# A nanobody against the small subunit of exodeoxyribonuclease 7

A glutamate projected from a target helix toward the nanobody's CDR2 loop, which met it with hydrogen bonds from backbone and side chain alike. The target was the small subunit of exodeoxyribonuclease 7 from the Bacteroidota/Chlorobiota group. Every structure here was computed, and every verdict on binding came from a prediction, with nothing measured.

Target sequence: MSKKEQKNSFESSLKRLEKIVETLEQGEVSLEDSLSLFEEGIHLSKECLETLNKAELKIKQLTKNLNGKFQLTDFEEQ

Starting nanobody: QVQLVESGGGLVQAGGSLRLSCTASGRTDDTAWMAWFRQAPGKERDRVSAIGATGAGTWYHDSVKGRFTISRDNAKNTVYLQMNSLKPEDTAVYYCAAIEDYRFSRPSDYDYWGQGTQVTVSS

Here is the predicted structure of the unmutated complex.
Amino acid sequence: MSKKEQKNSFESSLKRLEKIVETLEQGEVSLEDSLSLFEEGIHLSKECLETLNKAELKIKQLTKNLNGKFQLTDFEEQ
Amino acid sequence: QVQLVESGGGLVQAGGSLRLSCTASGRTDDTAWMAWFRQAPGKERDRVSAIGATGAGTWYHDSVKGRFTISRDNAKNTVYLQMNSLKPEDTAVYYCAAIEDYRFSRPSDYDYWGQGTQVTVSS
């Protein structure tokens, strides 16, 4: 399920990013493997930031709904 | 616990193509880095290609660069190895392997292994 996968992906992505940094800091990885890890880390960081931005938007929408019954334009563009 | 199941091996003529699949089940968090290894009779198990969880971090052994492509479909928890321009020296048992902590150059660094699938390339 997409939503469940996204939530699990965020925590997993952050954990994976932390382990990538640890691995690179140890200095036991070849240059080729280090480049592969770095590329993976860039994409994990991007995914984490995107997830945080989406979560922030959802929290702001929920706060508006709790504060009143004013109509809000729906976020349902999907 | 992660279980890895390979498929797609077989007999093919030199110059031909095969696509191997490796499907992971169980705790997919533990498949942050996945790799294909191969072992010919009497040889050590060698890493052929590897891919990170995002699909962006990839690695290829020099002997397969330009011929093999690794990819990943996380919705299906499956990693693919597209093998083109196959040569007799590519004949081996191919193993899918996974690790959770990114120490990934040696077979001993991998926590989970599939059963292996035979690839035979005839001249």
């Amino acid at each position: 399920m997409s939503k469940k996968e996204q939530k699990n992906s965020f925590e997993s992505s952050l954990k994976r990013l932390e382990k990538i940094v640890e691995t690179l800091e140890q200095g036991e990885v070849s240059l080729e493997d280090s480049l592969s890890l770095f590329e993976e880390g860039i994409h994990l960081s991007k995914e984490c930031l995107e997830t945080l931005n989406k979560a922030e938007l959802k929290i702001k929408q929920l706060t508006k709904n709790l504060n009143g019954k004013f109509q809000l334009t729906d976020f349902e563009e999907q | 616990q992660v279980q890895l199941v390979e498929s797609g091996g077989g007999l093919v003529q030199a110059g031909g193509s095969l696509r191997l699949s490796c499907t992971a089940s169980g705790r997919t968090d533990d498949t942050a880095w996945m790799a294909w290894f191969r072992q010919a009779p009497g040889k050590e198990r060698d890493r052929v290609s590897a891919i990170g969880a995002t699909g962006a971090g990839t690695w290829y052994h020099d002997s397969v660069k330009g011929r093999f492509t690794i990819s990943r479909d996380n919705a299906k928890n499956t990693v693919y190895l597209q093998m083109n321009s196959l040569k007799p020296e590519d004949t081996a048992v191919y193993y899918c392997a996974a690790i959770e902590d990114y120490r990934f150059s040696r077979p001993s660094d991998y926590d989970y292994w599939g059963q292996g699938t035979q690839v035979t390339v005839s001249s």

Numbering runs sequentially along each chain, without an antibody scheme. The glutamate was the target's E40, part of an acidic surface that included E32, D33 and E39. Nearby, the nanobody's CDR3 laid Y102 across target R16, K19, I20, T23 and L37. From the framework, R47 formed a salt bridge with target D33, and K65 formed one with target E32. Each step made a replacement in the current lead, the best design up to that point.

## Step 1: G52A

G52A in CDR2 was predicted to strengthen binding and became the current lead. Glycine had only grazed target E40, whereas alanine packed against it, plausibly filling a small gap. The nanobody's A53 and T54 lost backbone hydrogen bonds to E40, but its W33 gained a bond to that glutamate, and its T31 and Y102 gained bonds to target R16.

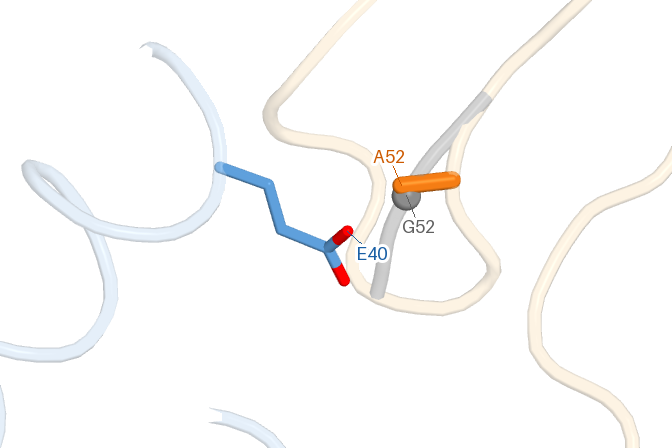
G52A beside target E40, with the old side chain in gray, the new one in orange and target residues in blue. Only one of the repeated predictions is pictured each time, with dashes for its possible hydrogen bonds; some don't hold up in repeat predictions, and the text doesn't count them.

## Step 2: Y102N

Predicted binding was far weaker with Y102N. The CDR3 tyrosine had hydrogen-bonded to target R16 and rested on K19, I20, T23 and L37. The variant could not be placed with confidence, perhaps because a short, polar asparagine cannot cover so much hydrocarbon surface.

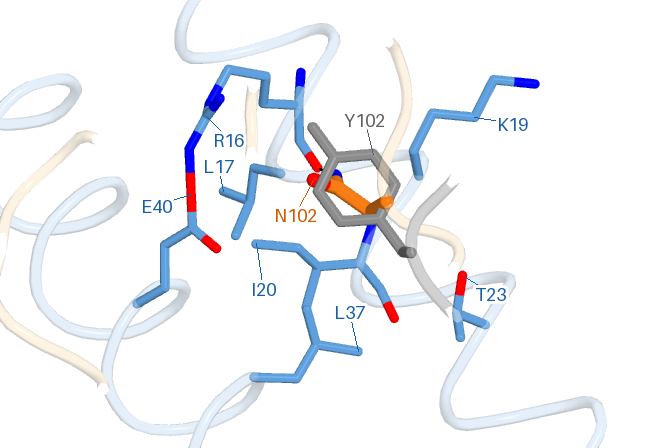
Y102N among target R16, K19, I20, T23 and L37.

## Step 3: A53K

A53K scored far below the current lead in silico and gave no reliable pose. This CDR2 alanine had just brushed target R16. Lysine may have brought both excess bulk and a repelling positive charge close to that arginine.

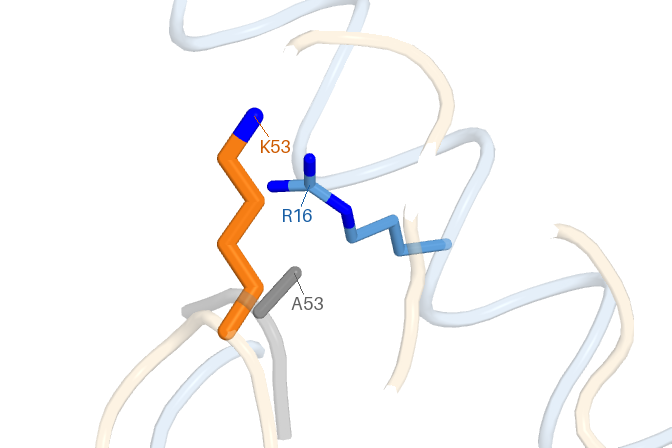
A53K near target R16.

## Step 4: W59K

By the model, W59K was much less likely to bind. The CDR2 tryptophan had both packed on target E32 and hydrogen-bonded to it. Although lysine complements glutamate in charge, no dependable complex emerged, suggesting that charge could not substitute for the broad, rigid ring.

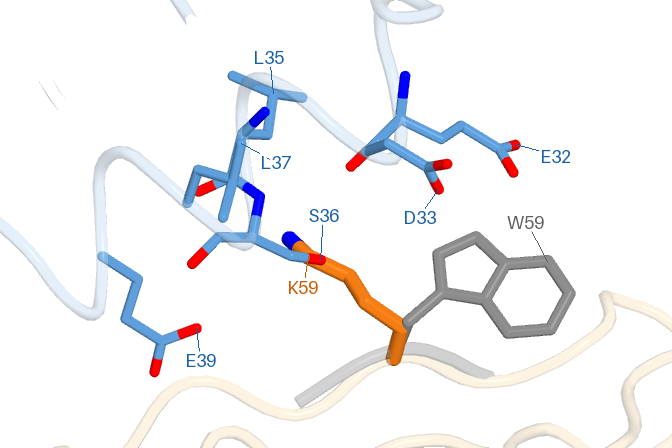
W59K laid onto the earlier design's pose, near target E32, D33 and S36.

## Step 5: P107A

P107A outperformed the current lead in silico and was carried forward alongside G52A. Neither proline nor alanine at this CDR3 position touched the target steadily, although the nanobody's A56 now packed on target E40. Removing proline's backbone constraint may have let the loop settle differently, but the contacts left the cause unclear.

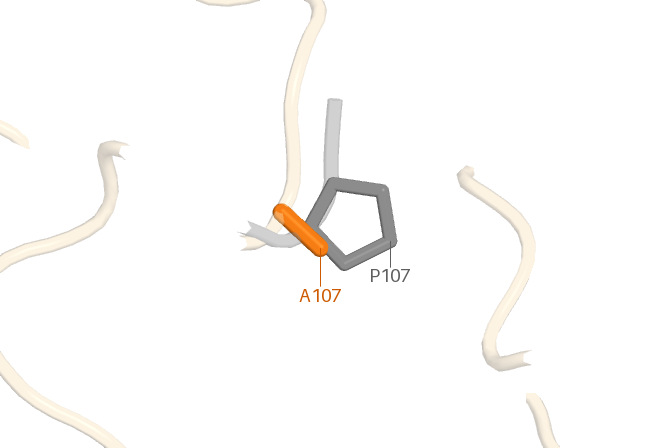
P107A, with no target residue close enough to be drawn.

## Step 6: Y102N

Tried on the lead containing P107A, Y102N again scored far below it in the model. The tyrosine's bond to target R16 and its packing around I20 and L37 gave way to an uncertain pose. The altered CDR3 apparently still depended on the ring.

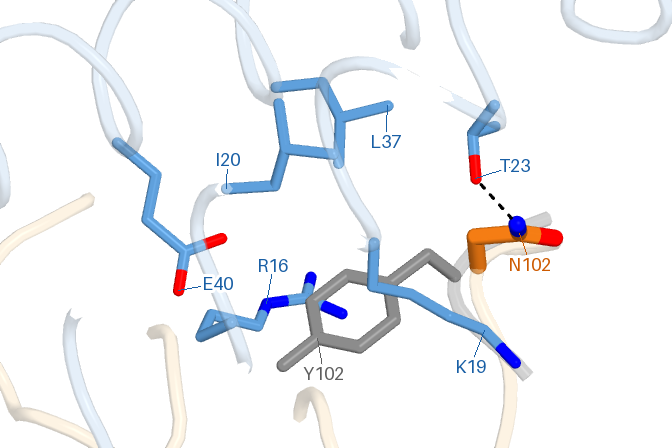
Y102N facing target R16, I20, T23 and L37.

## Step 7: A32V

A32V in CDR1 was predicted to weaken binding. Alanine had lightly touched target R16, while valine found no steady partner. The nanobody's A53 and T54 regained backbone bonds to target E40, but its W33 lost the bond to E40 and its Y102 the bond to R16. The branched side chain may have nudged neighboring loops out of position.

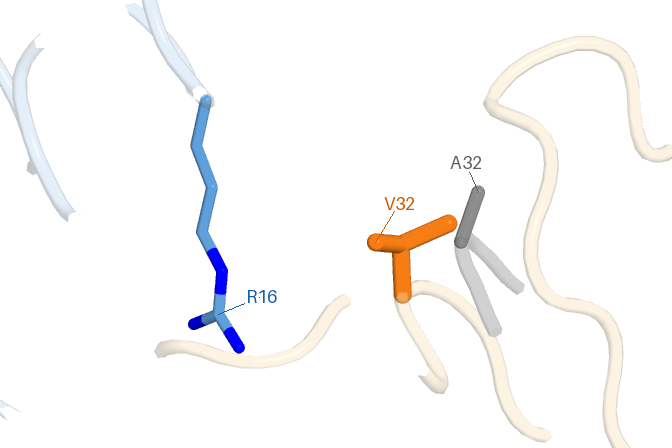
A32V near target R16.

## Step 8: I99T

With I99T, the nanobody underperformed in silico. Neither side chain at this CDR3 position made lasting contact with the target. The nanobody's S105 gained a hydrogen bond to target D33, while its A56 stopped packing on E40. Isoleucine may have supported the loop internally, though these contacts did not explain the decline.

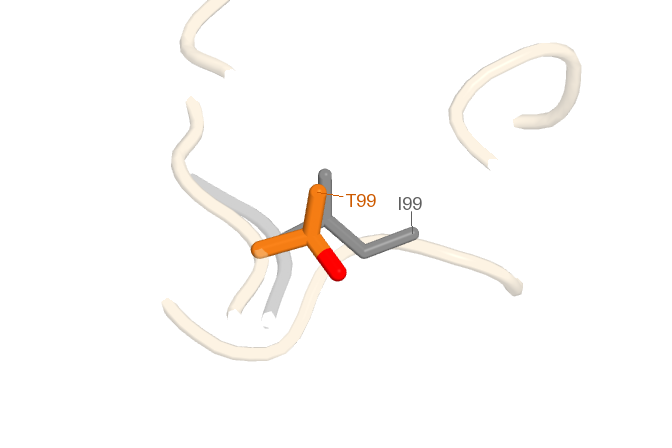
I99T, with no target residue within drawing range.

## Step 9: T31I

T31I left predicted binding about the same and was not kept. This CDR1 position bonded to target R16 through its backbone, which isoleucine did just as threonine had. The nanobody's A56 lost its packing on target E40 at no evident cost.

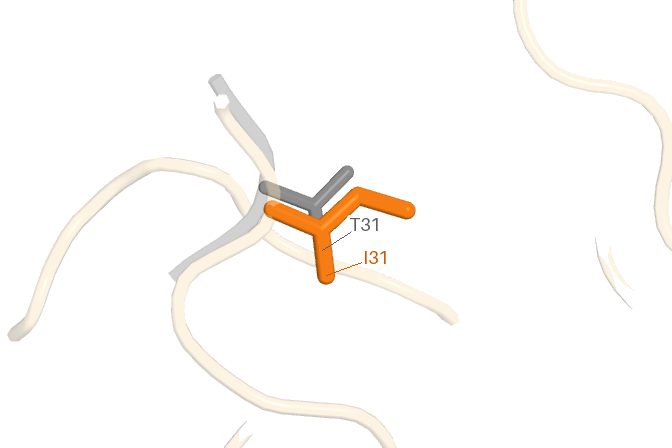
T31I, with no target residue near enough to appear.

## Step 10: T58P

Binding was predicted to be much weaker after T58P, and the pose became unreliable. The CDR2 threonine had made a backbone hydrogen bond to target S36. Proline lacks an amide hydrogen and restricts backbone geometry, and either property could have disrupted this close approach.

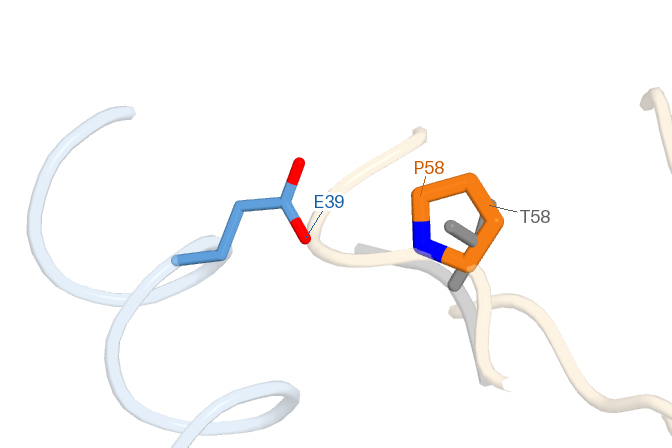
T58P laid onto the earlier design's pose, near target E39.

## Step 11: Y102R

Y102R underperformed the current lead by a wide margin in silico, yielding no trustworthy pose. Arginine is long enough to reach the surface that tyrosine had covered, but it would carry positive charge toward target R16 and K19. Like asparagine, it was probably a poor cover for target I20 and L37.

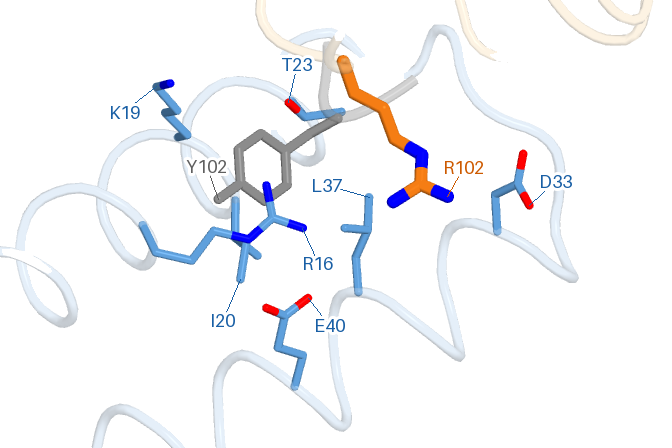
Y102R among target R16, K19, I20, T23 and L37.

## Step 12: Y102F

The model placed Y102F about level with the current lead, so tyrosine stayed. Phenylalanine lost the hydrogen bond to target R16 but packed on R16, K19, I20, T23 and L37. In CDR1, the backbone bonds to R16 passed from D29 and T31 to A32. Together with the asparagine and arginine results, this implied that the aromatic ring mattered more than its hydroxyl.

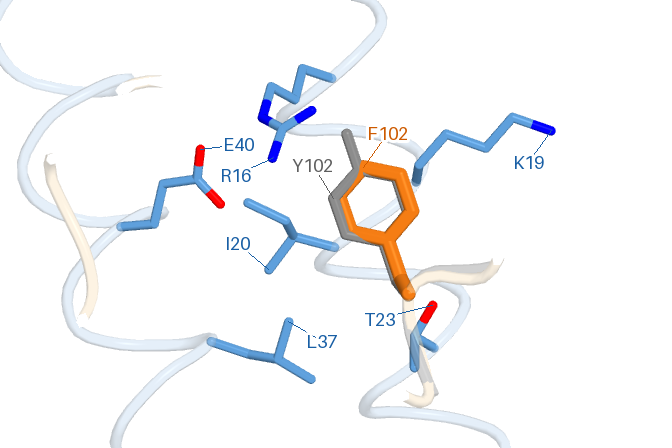
Y102F against target R16, K19, I20, T23 and L37.

## Step 13: W33D

W33D made the nanobody far less likely to bind, by the model. The CDR1 tryptophan had packed on target S36 and L37 and hydrogen-bonded to E40. Aspartate left the complex without a convincing pose, probably because it removed nonpolar cover and set a negative charge beside that glutamate.

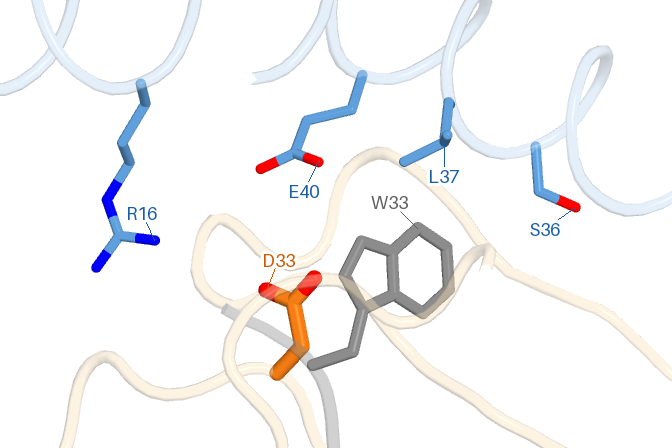
W33D laid onto the earlier design's pose, near target S36, L37 and E40.

## Step 14: S105R

Computed binding was much weaker for S105R. The CDR3 serine had made only glancing contact with target D33. Arginine could in principle pair with that aspartate, yet the model found no secure arrangement. Crowding was a possible cause, but the contacts did not establish it.

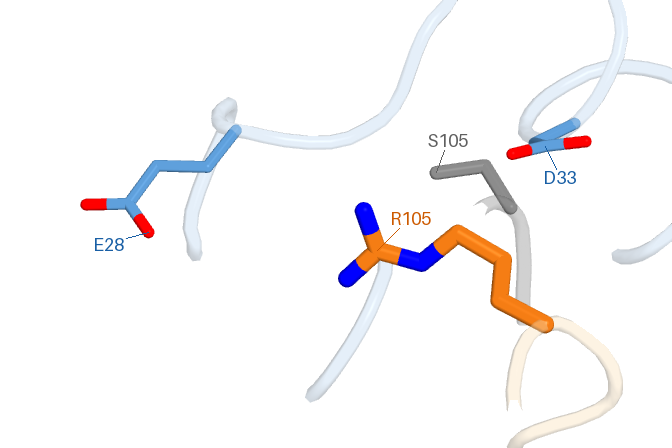
S105R near target E28 and D33.

## Step 15: W33F

W33F scored above the current lead in silico and joined G52A and P107A. Phenylalanine kept the packing on target L37 while giving up tryptophan's contact with S36 and its hydrogen bond to E40. The nanobody's A53 and T54 recovered their backbone bonds to E40, and T54 also packed on it. The smaller ring may have let CDR2 close on the glutamate while preserving the nonpolar contact that aspartate could not supply.

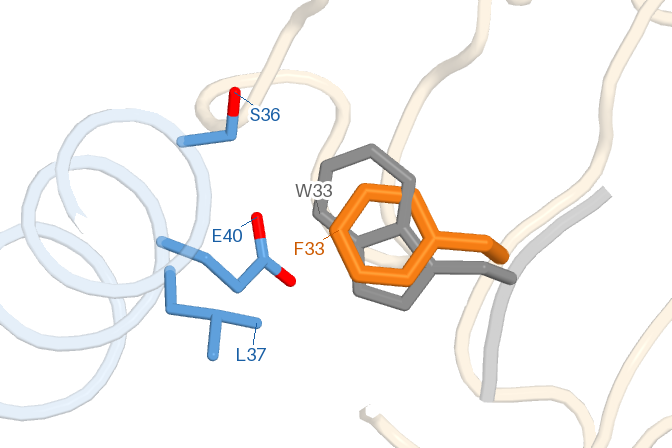
W33F beside target S36, L37 and E40.

## Step 16: G57R

G57R was predicted to weaken binding sharply. This CDR2 glycine had bonded to target E40 through its backbone. Despite the acidic surroundings, the arginine variant had no well-defined pose, suggesting too little room for so long a side chain.

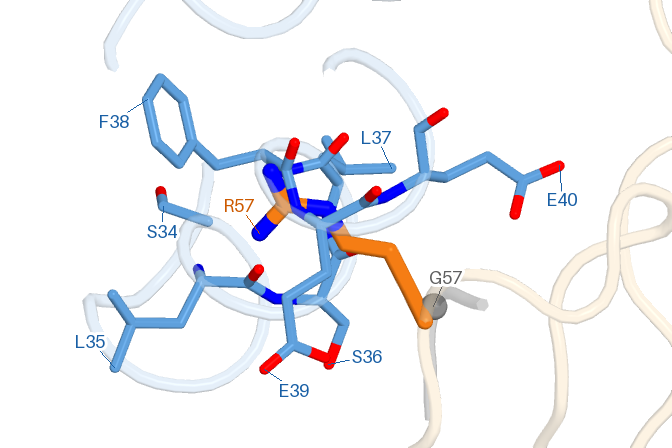
G57R laid onto the earlier design's pose, near target S36, E39 and E40.

## Step 17: G57T

Predicted binding was essentially unchanged by G57T, and glycine was retained. Threonine packed on target S36, E39 and E40 and hydrogen-bonded to E40, including its backbone. However, the nanobody's A53 and T54 lost their backbone bonds to E40, and T54 left target L44. A compact side chain seemed to fit, with its gains offset nearby.

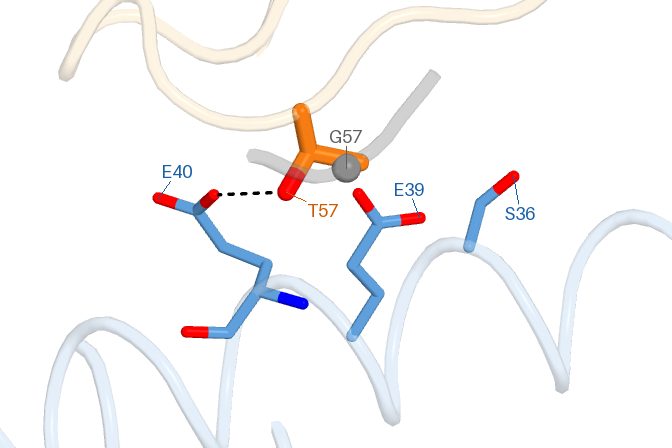
G57T against target S36, E39 and E40.

## Step 18: T31I

On the lead containing W33F, T31I once more made little difference in silico and was set aside. The backbone bond to target R16 persisted, consistent with a contact that did not need threonine's side chain.

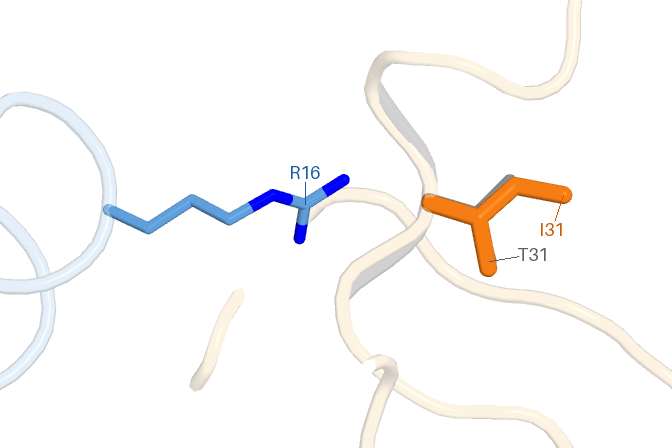
T31I near target R16.

## Step 19: F104K

F104K scored far below the current lead in the model. The CDR3 phenylalanine had packed on target D33, S36 and L37, whereas the lysine variant could not be positioned reliably. Any attraction to D33 apparently failed to compensate for losing the ring against L37.

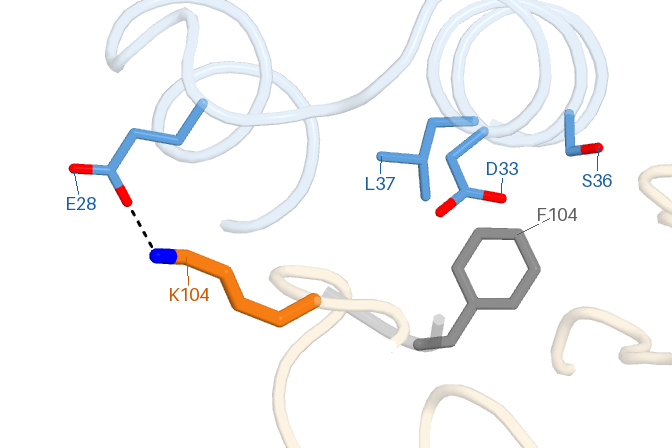
F104K near target D33, S36 and L37.

## The resulting design

The best design overall was G52A+P107A+W33F. Its predicted binding was far stronger than that of the starting nanobody, and its modelled interface was moderately confident.

Final sequence: QVQLVESGGGLVQAGGSLRLSCTASGRTDDTAFMAWFRQAPGKERDRVSAIAATGAGTWYHDSVKGRFTISRDNAKNTVYLQMNSLKPEDTAVYYCAAIEDYRFSRASDYDYWGQGTQVTVSS

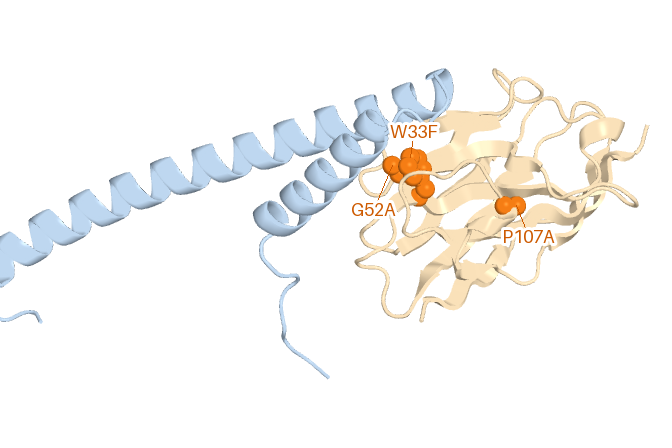
The whole final complex, with the target in pale blue, the nanobody in pale orange and side chains that differ from the start as orange spheres.

## What the target wanted from a binder

The predictions favored aromatic rings around target L37, supplied by nanobody positions 33, 102 and 104. Phenylalanine was preferred to tryptophan at 33 and served about as well as tyrosine at 102. The nanobody's W59 provided another ring against target E32.

Around target E40, the model favored compact CDR2 residues with an accessible backbone: alanine at 52 and 53, and glycine or threonine at 57. The nanobody's T54 bonded to E40 and packed on H43 and L44, while its T58 backbone held target S36. CDR1 reached target R16 through backbone bonds and tolerated either threonine or isoleucine at 31. Away from steady contact, alanine was preferred to valine at 32 and to proline at 107, and isoleucine to threonine at 99.

Salt bridges from the nanobody's R47, K65 and R103 to target D33, E32 and E28 were present in the final model but went untested. Adding positive charge did not help on this acidic surface, as every lysine or arginine replacement was predicted to weaken binding greatly. The predictions argued for avoiding proline at 58, long charged side chains in place of small ones, and any exchange of an interface ring for a polar or charged group.